Target, Glutaredoxin domain-containing protein from Nitrospinota, its residues written without a prefix: MTINIEILTKKDCCLCDDAKAIVERVLPDYHATLTLTDIESDPVLFESYKKRIPVVRINGEESFVYKTHETTLRKKLDKLV
Starting antibody, each chain numbered sequentially, with H: for heavy and L: for light: VH: QVQLVQSGAEVKKPGASVKVSCKASGYTLTKKSFHWVRQAPGQGLEYMGWISLGNGETNYAQKFQGRVTMTRDTSISTVYMEVRRLRSDDTAVYYCATNYGRYDVWGQGTLVTVSS VL: DIVMTQSPSSLSASVGDRVTITCRASQNILKNLHWYQHEPGKAPKLLIYAASTLVGGVTSRFSGSGSGTDFTLTISTLQPEDFATYYCLQAYLAPQTFGGGTKVDIK

Everything said here about structure or binding comes from computational prediction; none of it has been measured.

In trial 1, the starting design takes two substitutions together, H:W50A and L:Q96E. H:W50, in CDR-H2, hydrogen-bonds to and packs against N4, on a target strand. L:Q96, in CDR-L3, hydrogen-bonds to T2 and packs against T2 and T33. What happens to predicted binding? The pair is predicted to be strongly deleterious, and neither change is kept. H:A50 has no lasting target contact, while L:E96 hydrogen-bonds to both T2 and T33. Alanine's small, nonpolar side chain probably cannot replace what tryptophan gave at N4, though the trial doesn't separate the two changes.

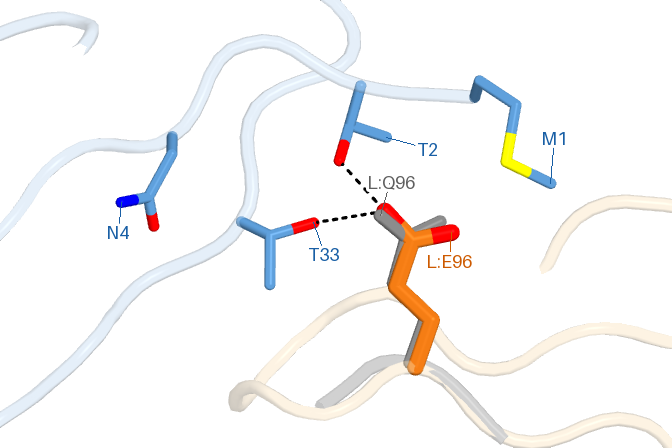
Old side chain in gray, new one in orange and target residues in blue: L:Q96E near target M1, T2, N4 and T33. Dashes in these pictures mark polar contacts in a single prediction; some don't hold up in repeat predictions, and the text doesn't count them.

Suppose L:Q96E is instead paired with L:A91G, as in trial 2. L:A91, also in CDR-L3, makes a hydrogen bond to T33 through its backbone; L:Q96 has the T2 and T33 contacts already described. Does this pair help? By the model, it is less likely to bind than the working design, which is still the starting antibody. L:G91 keeps its backbone bond to T33, and L:E96 keeps its contacts with T2 but no longer packs on T33. Swapping a neutral amide for a negative charge may suit these uncharged threonines poorly, but glycine could also contribute to the loss.

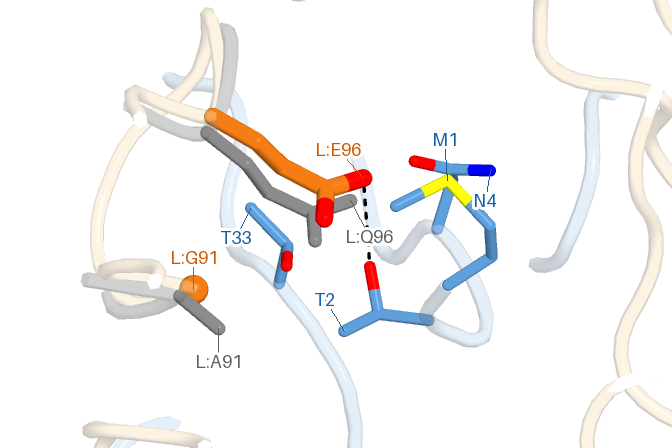
L:Q96E and L:A91G, with target M1, T2, N4 and T33.

Trial 3 turns to CDR-H3 with H:G101E and H:D104E. H:G101 makes only slight contact with V81, at the target's C-terminal end. The side chain of H:D104 hydrogen-bonds to the backbone of M1, at the other end of the chain. Would longer acidic side chains serve better? The answer is a large predicted loss, and both are dropped. Yet H:E101 now packs on V81, and H:E104 keeps the bond to M1 and adds packing there. The contacts therefore don't explain the decline.

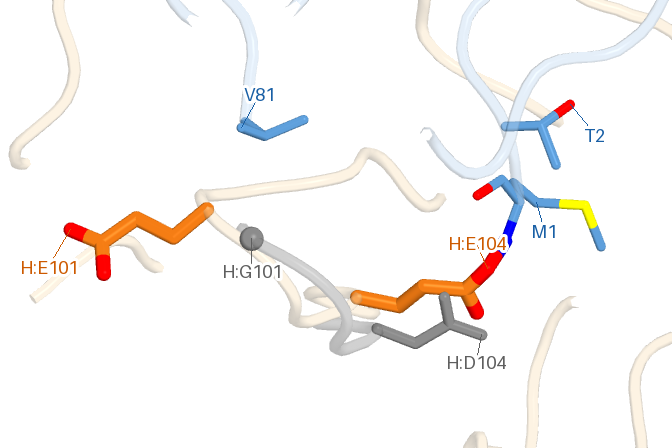
H:D104E and H:G101E, with target M1, T2 and V81.

What if the binder gives up a positive charge and gains a negative one? Trial 4 combines H:R102S with L:N32D. H:R102, in CDR-H3, hydrogen-bonds to the backbone of D29 and packs on H31, both in a target loop region; L:N32, in CDR-L1, packs on L27, in a helix. The modelled interface deteriorates, so the working design is unchanged. H:S102 has no lasting contact with the target, and L:D32 only grazes L27 and A32. Serine is probably too short to replace arginine's reach, and a charged aspartate is a poor match for greasy L27, but the two effects can't be told apart.

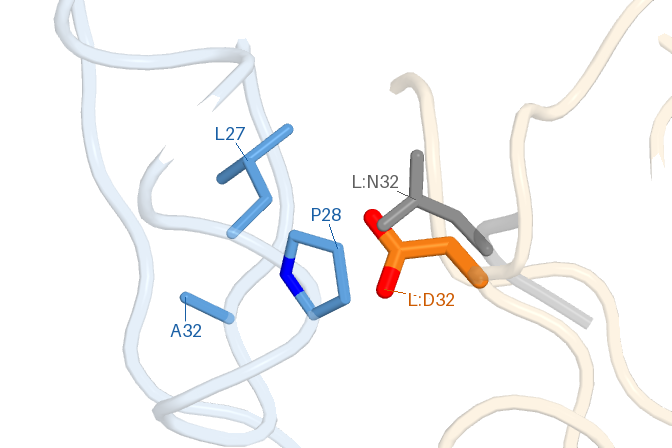
L:N32D, with target L27, P28 and A32.

Trial 5 joins H:N55D, in CDR-H2, to L:A94M, in CDR-L3. The H:N55 side chain hydrogen-bonds to the backbone of G60 and packs on it. L:A94 pairs backbone to backbone with L34, on a target strand. Is the combination an improvement? It is expected to reduce affinity, and it is set aside. H:D55 still packs on G60 but loses the hydrogen bond, whereas L:M94 keeps its backbone pairing and adds packing on T35. The lost polar contact is a plausible cause, but methionine's part remains unknown.

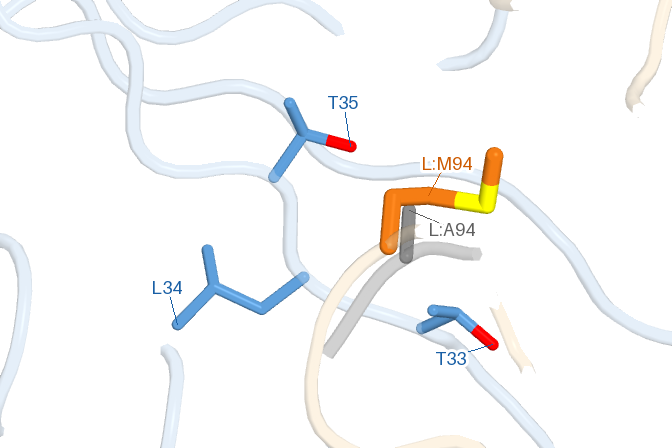
L:A94M, with target T33, L34 and T35.

How much bulk can the heavy chain accept? Trial 6 tries H:S33Y and H:G101M. H:S33, in CDR-H1, hydrogen-bonds to N4 and N59, while H:G101 only brushes V81. The pair is predicted to be severely deleterious and goes no further. The model finds no binding arrangement it can trust, so there are no new contacts to interpret. Both side chains are much larger than those they replace, and crowding is a reasonable suspicion, with no way to say which is more to blame.

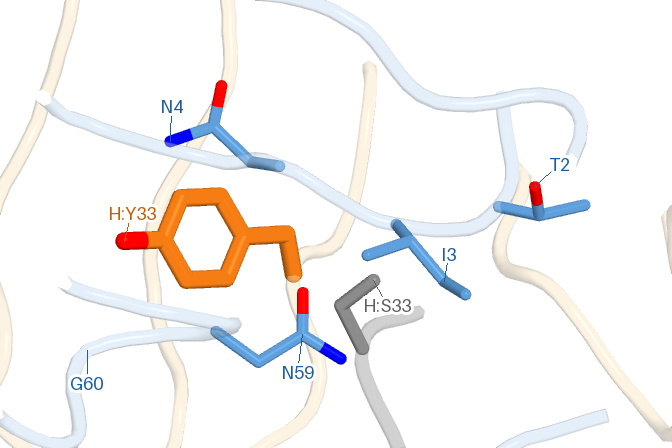
H:S33Y, with target T2, I3, N4, N59 and G60.

Trial 7 returns to H:50 with H:W50S and adds L:L89F. The tryptophan hydrogen-bonds to and packs on N4; L:L89, in CDR-L3, packs on M1. Can a small polar residue at one site and an aromatic one at the other do better? Yes: the pair is expected to enhance affinity, and both substitutions are carried forward. H:S50 keeps the hydrogen bond to N4 without the packing, and L:F89 still packs on M1. Nearby, H:S33 now packs on N4, and H:S52 hydrogen-bonds to N4 and packs on N59, having given up its bond to the N59 backbone. A smaller polar residue may let its neighbors share N4, but the gain belongs to the pair.

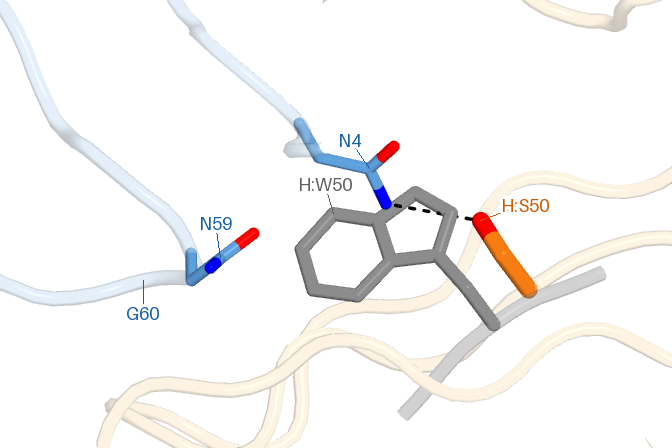
H:W50S, with target N4, N59 and G60.

From here the working design carries H:S50 and L:F89. In trial 8 it receives H:N55D and H:R102I. H:N55 now only packs on G60, while H:R102 still hydrogen-bonds to the D29 backbone and packs on H31. Does the design tolerate both? By the model it is far less likely to bind, and neither is retained. No dependable arrangement emerges, so the contacts can't supply a reason. Isoleucine does lack the polar, charged group that arginine brings to D29, which may matter here.

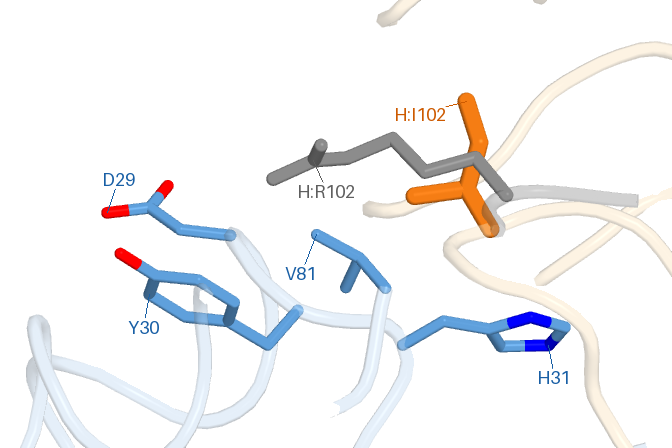
H:R102I, with target D29, Y30, H31 and V81.

Trial 9 makes a single substitution, L:Y92S, in CDR-L3. L:Y92 hydrogen-bonds to E24, packs on E24 and L27 along a target helix, and pairs backbone to backbone with L34. Is a small hydroxyl-bearing residue enough? The prediction is a large loss, this time traceable to one position, and tyrosine stays. The model offers no reliable pose for L:S92. Serine has a hydroxyl but almost none of tyrosine's bulk, so the packing on the helix is probably important.

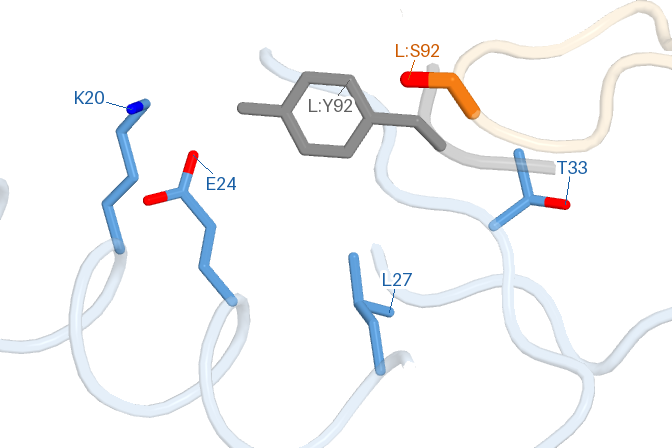
L:Y92S, with target K20, E24, L27 and T33.

Would a positive charge at L:92 make better use of E24? Trial 10 tests L:Y92R alongside H:E57P. H:E57, in CDR-H2, forms a salt bridge with R57 but also sits near the like-charged E6. The combined change is strongly deleterious in the prediction, and the working design remains as it was. L:R92 does form a salt bridge with E24 and keeps its backbone pairing with L34, but it no longer packs on E24 or L27. H:P57 packs on E6, having lost the charge that met R57. Charge attraction alone seems a poor substitute for tyrosine's aromatic packing, although the proline may share the blame.

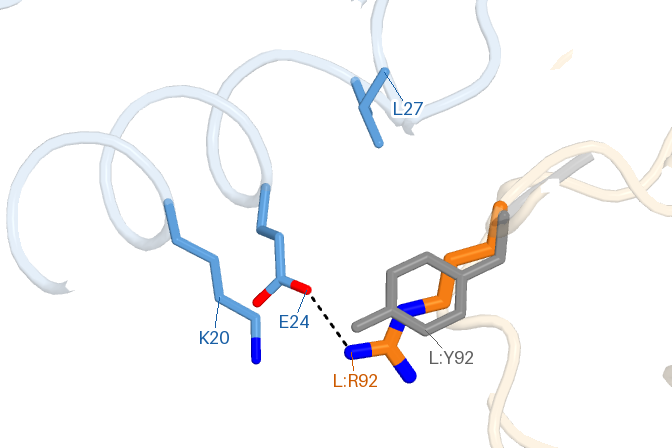
L:Y92R, with target K20, E24 and L27.

Trial 11 replaces one aromatic residue with a larger one, L:Y49W. L:Y49 is a framework residue that packs on H31. Does the extra surface pay? The effect is predicted to be neutral, so the working design keeps its tyrosine. L:W49 packs on P28 and D29 as well as H31, yet this wider contact brings no expected gain. Either aromatic side chain appears acceptable here.

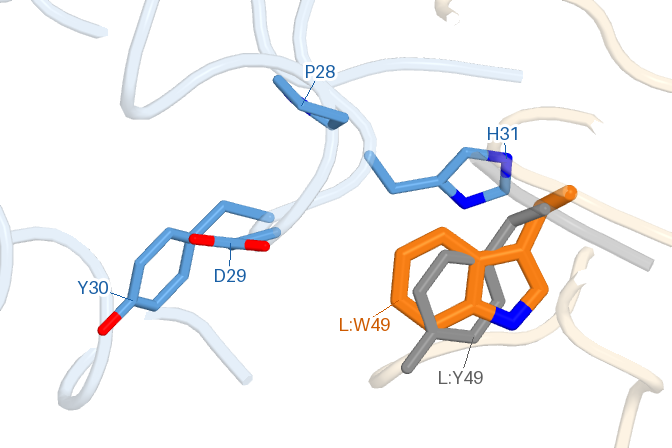
L:Y49W, with target P28, D29, Y30 and H31.

H:D104 comes up again in trial 12, this time alone, as H:D104L. The aspartate side chain hydrogen-bonds to the M1 backbone and packs on M1. Could a greasy residue of similar size take over? The modelled interface deteriorates badly, and leucine is rejected. The model can't place the complex with any assurance, so no replacement contacts can be read. Leucine has no polar group with which to keep the bond to M1, the likeliest reason for the loss.

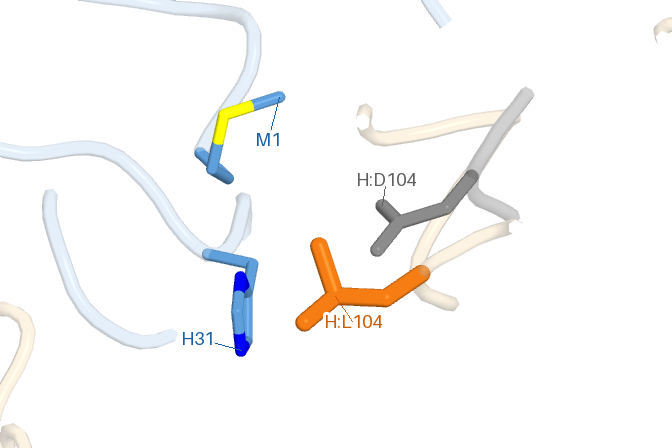
H:D104L, with target M1 and H31.

What does tyrosine's hydroxyl contribute at L:92? Trial 13 removes little else, through L:Y92F alone. As before, the original residue combines a hydrogen bond to E24, packing on E24 and L27, and backbone pairing with L34. Predicted affinity falls sharply, and the substitution isn't adopted. No trustworthy pose is available for L:F92. Since phenylalanine retains the aromatic ring, the missing hydroxyl, and with it the bond to E24, is the probable cause.

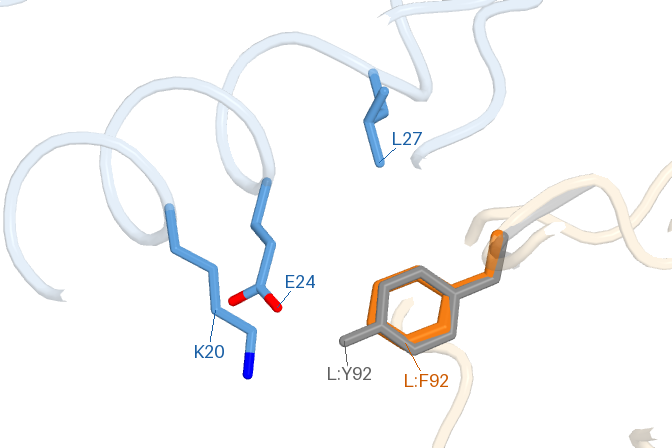
L:Y92F, with target K20, E24 and L27.

Trial 14 alters two neighboring heavy loops with H:S33D and H:G54Y. H:S33 hydrogen-bonds to N4 and N59 and packs on N4; H:G54, in CDR-H2, pairs backbone to backbone with N59. Do a charge and a large ring strengthen this patch? The model expects a plain loss, and both are discarded. H:D33 packs on N59 but no longer touches N4, while H:Y54 reaches G60 and E61. H:S50 and H:S52 also lose their hydrogen bonds to N4. The loss of these polar contacts fits the decline, but it can't be assigned to either substitution.

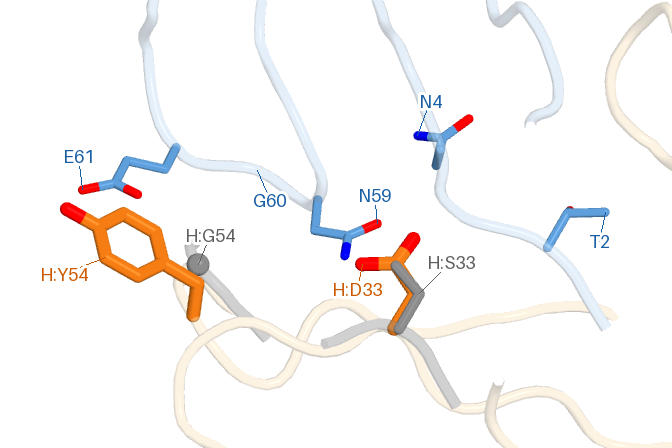
H:S33D and H:G54Y, with target T2, N4, N59, G60 and E61.

Can isoleucine stand in at two light-chain positions? Trial 15 introduces L:Y49I and L:L93I. L:Y49 packs on H31, and L:L93, in CDR-L3, packs on L34. Together they are predicted to be deleterious, and the originals stay. Both isoleucines touch the same target residues as before, so the listed contacts don't reveal why. Loss of the aromatic ring at L:49 is one possibility, but L:L93I was never tried by itself.

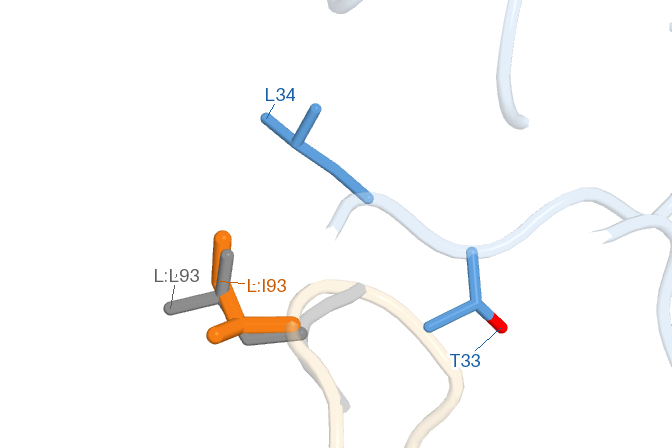
L:L93I, with target T33 and L34.

Trial 16 pairs H:S52M with L:Y92L. H:S52, in CDR-H2, hydrogen-bonds to N4 and packs on N59; L:Y92 has its familiar contacts with E24, L27 and L34. Are two greasy replacements an advantage? Binding is much less likely, by the model, and the working design stands. The complex has no well-defined predicted pose, so new contacts can't be described. Neither replacement can form the side-chain hydrogen bond of the residue it displaces, a plausible shared weakness, though the individual costs remain unresolved.

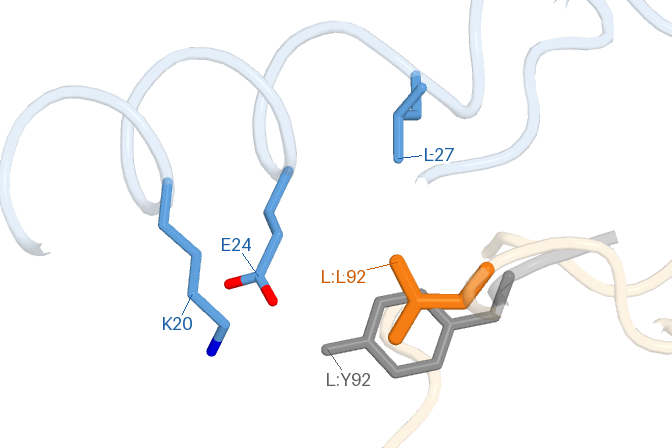
L:Y92L, with target K20, E24 and L27.

Next come two large aromatic residues, H:N99W and L:Q96F, in trial 17. H:N99, in CDR-H3, lightly touches M1, T2, I3 and L80. L:Q96 now hydrogen-bonds to T2 and T33 and packs on T33. Does added ring surface help near the start of the target? A large predicted loss follows, and neither is accepted. The model gives no arrangement worth interpreting. Phenylalanine can't supply glutamine's side-chain hydrogen bonds, and tryptophan adds much bulk; either could contribute.

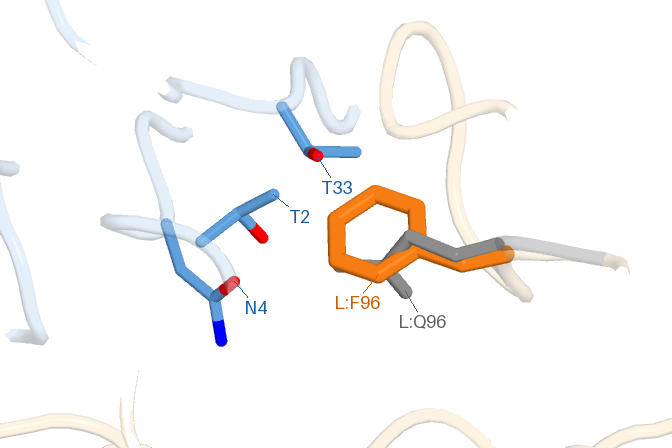
L:Q96F laid onto the earlier design's pose, with target T2, N4 and T33.

Trial 18 makes one change, H:S50Q. H:S50 hydrogen-bonds to N4 without packing on it. Is a longer polar side chain preferable? Here the model predicts a clear gain, and H:Q50 joins the working design. It keeps the hydrogen bond to N4 and adds packing there. Elsewhere, L:L93 gains packing on L36 and L:A94 on T35, while H:S33 loses its contacts with N4 and H:Y47 its packing on M1. Because this substitution acts alone, the expected benefit is its own, probably because glutamine joins a polar amide to more length.

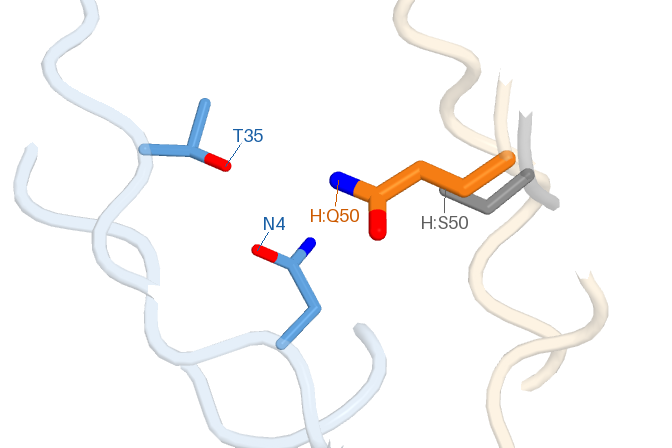
H:S50Q, with target N4 and T35.

The overall best design is therefore the starting antibody with H:W50Q, reached by way of serine, and L:L89F. It is predicted to be far better than the start, though whether it really binds is unknown.

Best design: VH: QVQLVQSGAEVKKPGASVKVSCKASGYTLTKKSFHWVRQAPGQGLEYMGQISLGNGETNYAQKFQGRVTMTRDTSISTVYMEVRRLRSDDTAVYYCATNYGRYDVWGQGTLVTVSS VL: DIVMTQSPSSLSASVGDRVTITCRASQNILKNLHWYQHEPGKAPKLLIYAASTLVGGVTSRFSGSGSGTDFTLTISTLQPEDFATYYCFQAYLAPQTFGGGTKVDIK

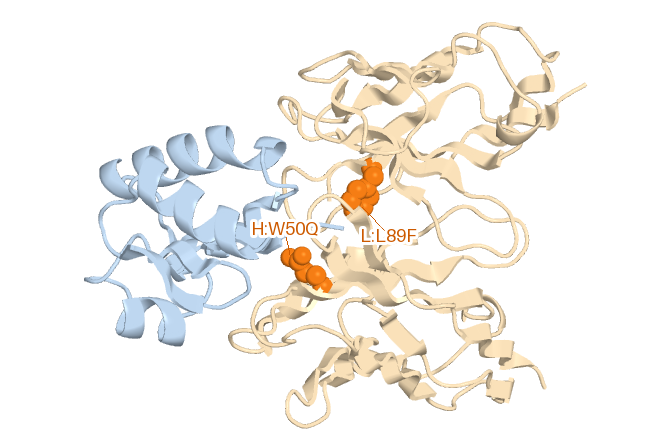
The whole final complex, with the target pale blue, the binder pale orange and the side chains that differ from the start shown as orange spheres.

For this target, the predictions favor a binder that meets a few polar points precisely and surrounds them with modest packing. The clearest demand is at L:92, where tyrosine should stay. Serine and phenylalanine each fail alone, while arginine and leucine fail in company, so the position seems to need both an aromatic ring against E24 and L27 and a hydroxyl for E24.

At H:50, facing N4, the predictions favor a polar side chain with some length. Glutamine improves on serine in a direct test; serine came in with a favorable pair, and alanine with a very poor one. At H:104, aspartate is best kept for its bond to the M1 backbone. Leucine alone is strongly unfavorable, and glutamate did badly alongside H:G101E despite keeping that bond. Phenylalanine at L:89 is a reasonable choice for packing on M1, though its separate value is untested.

Other positions call for more caution. L:49 accepts tyrosine or tryptophan equally, while isoleucine appeared only in a losing pair. Glutamine at L:96 looks worth keeping beside T2 and T33, since glutamate and phenylalanine both featured in losing pairs. The same guarded advice covers small H:S33, H:S52 and H:G54 near N4 and N59, H:N55 at G60, and H:R102 near D29 and H31.

What to avoid, on these predictions, is trading a side chain that makes a specific hydrogen bond for a purely greasy one, or assuming that more contact means better binding. L:Y49W gained contact without benefit, and the H:G101E and H:D104E pair gained contact while losing badly.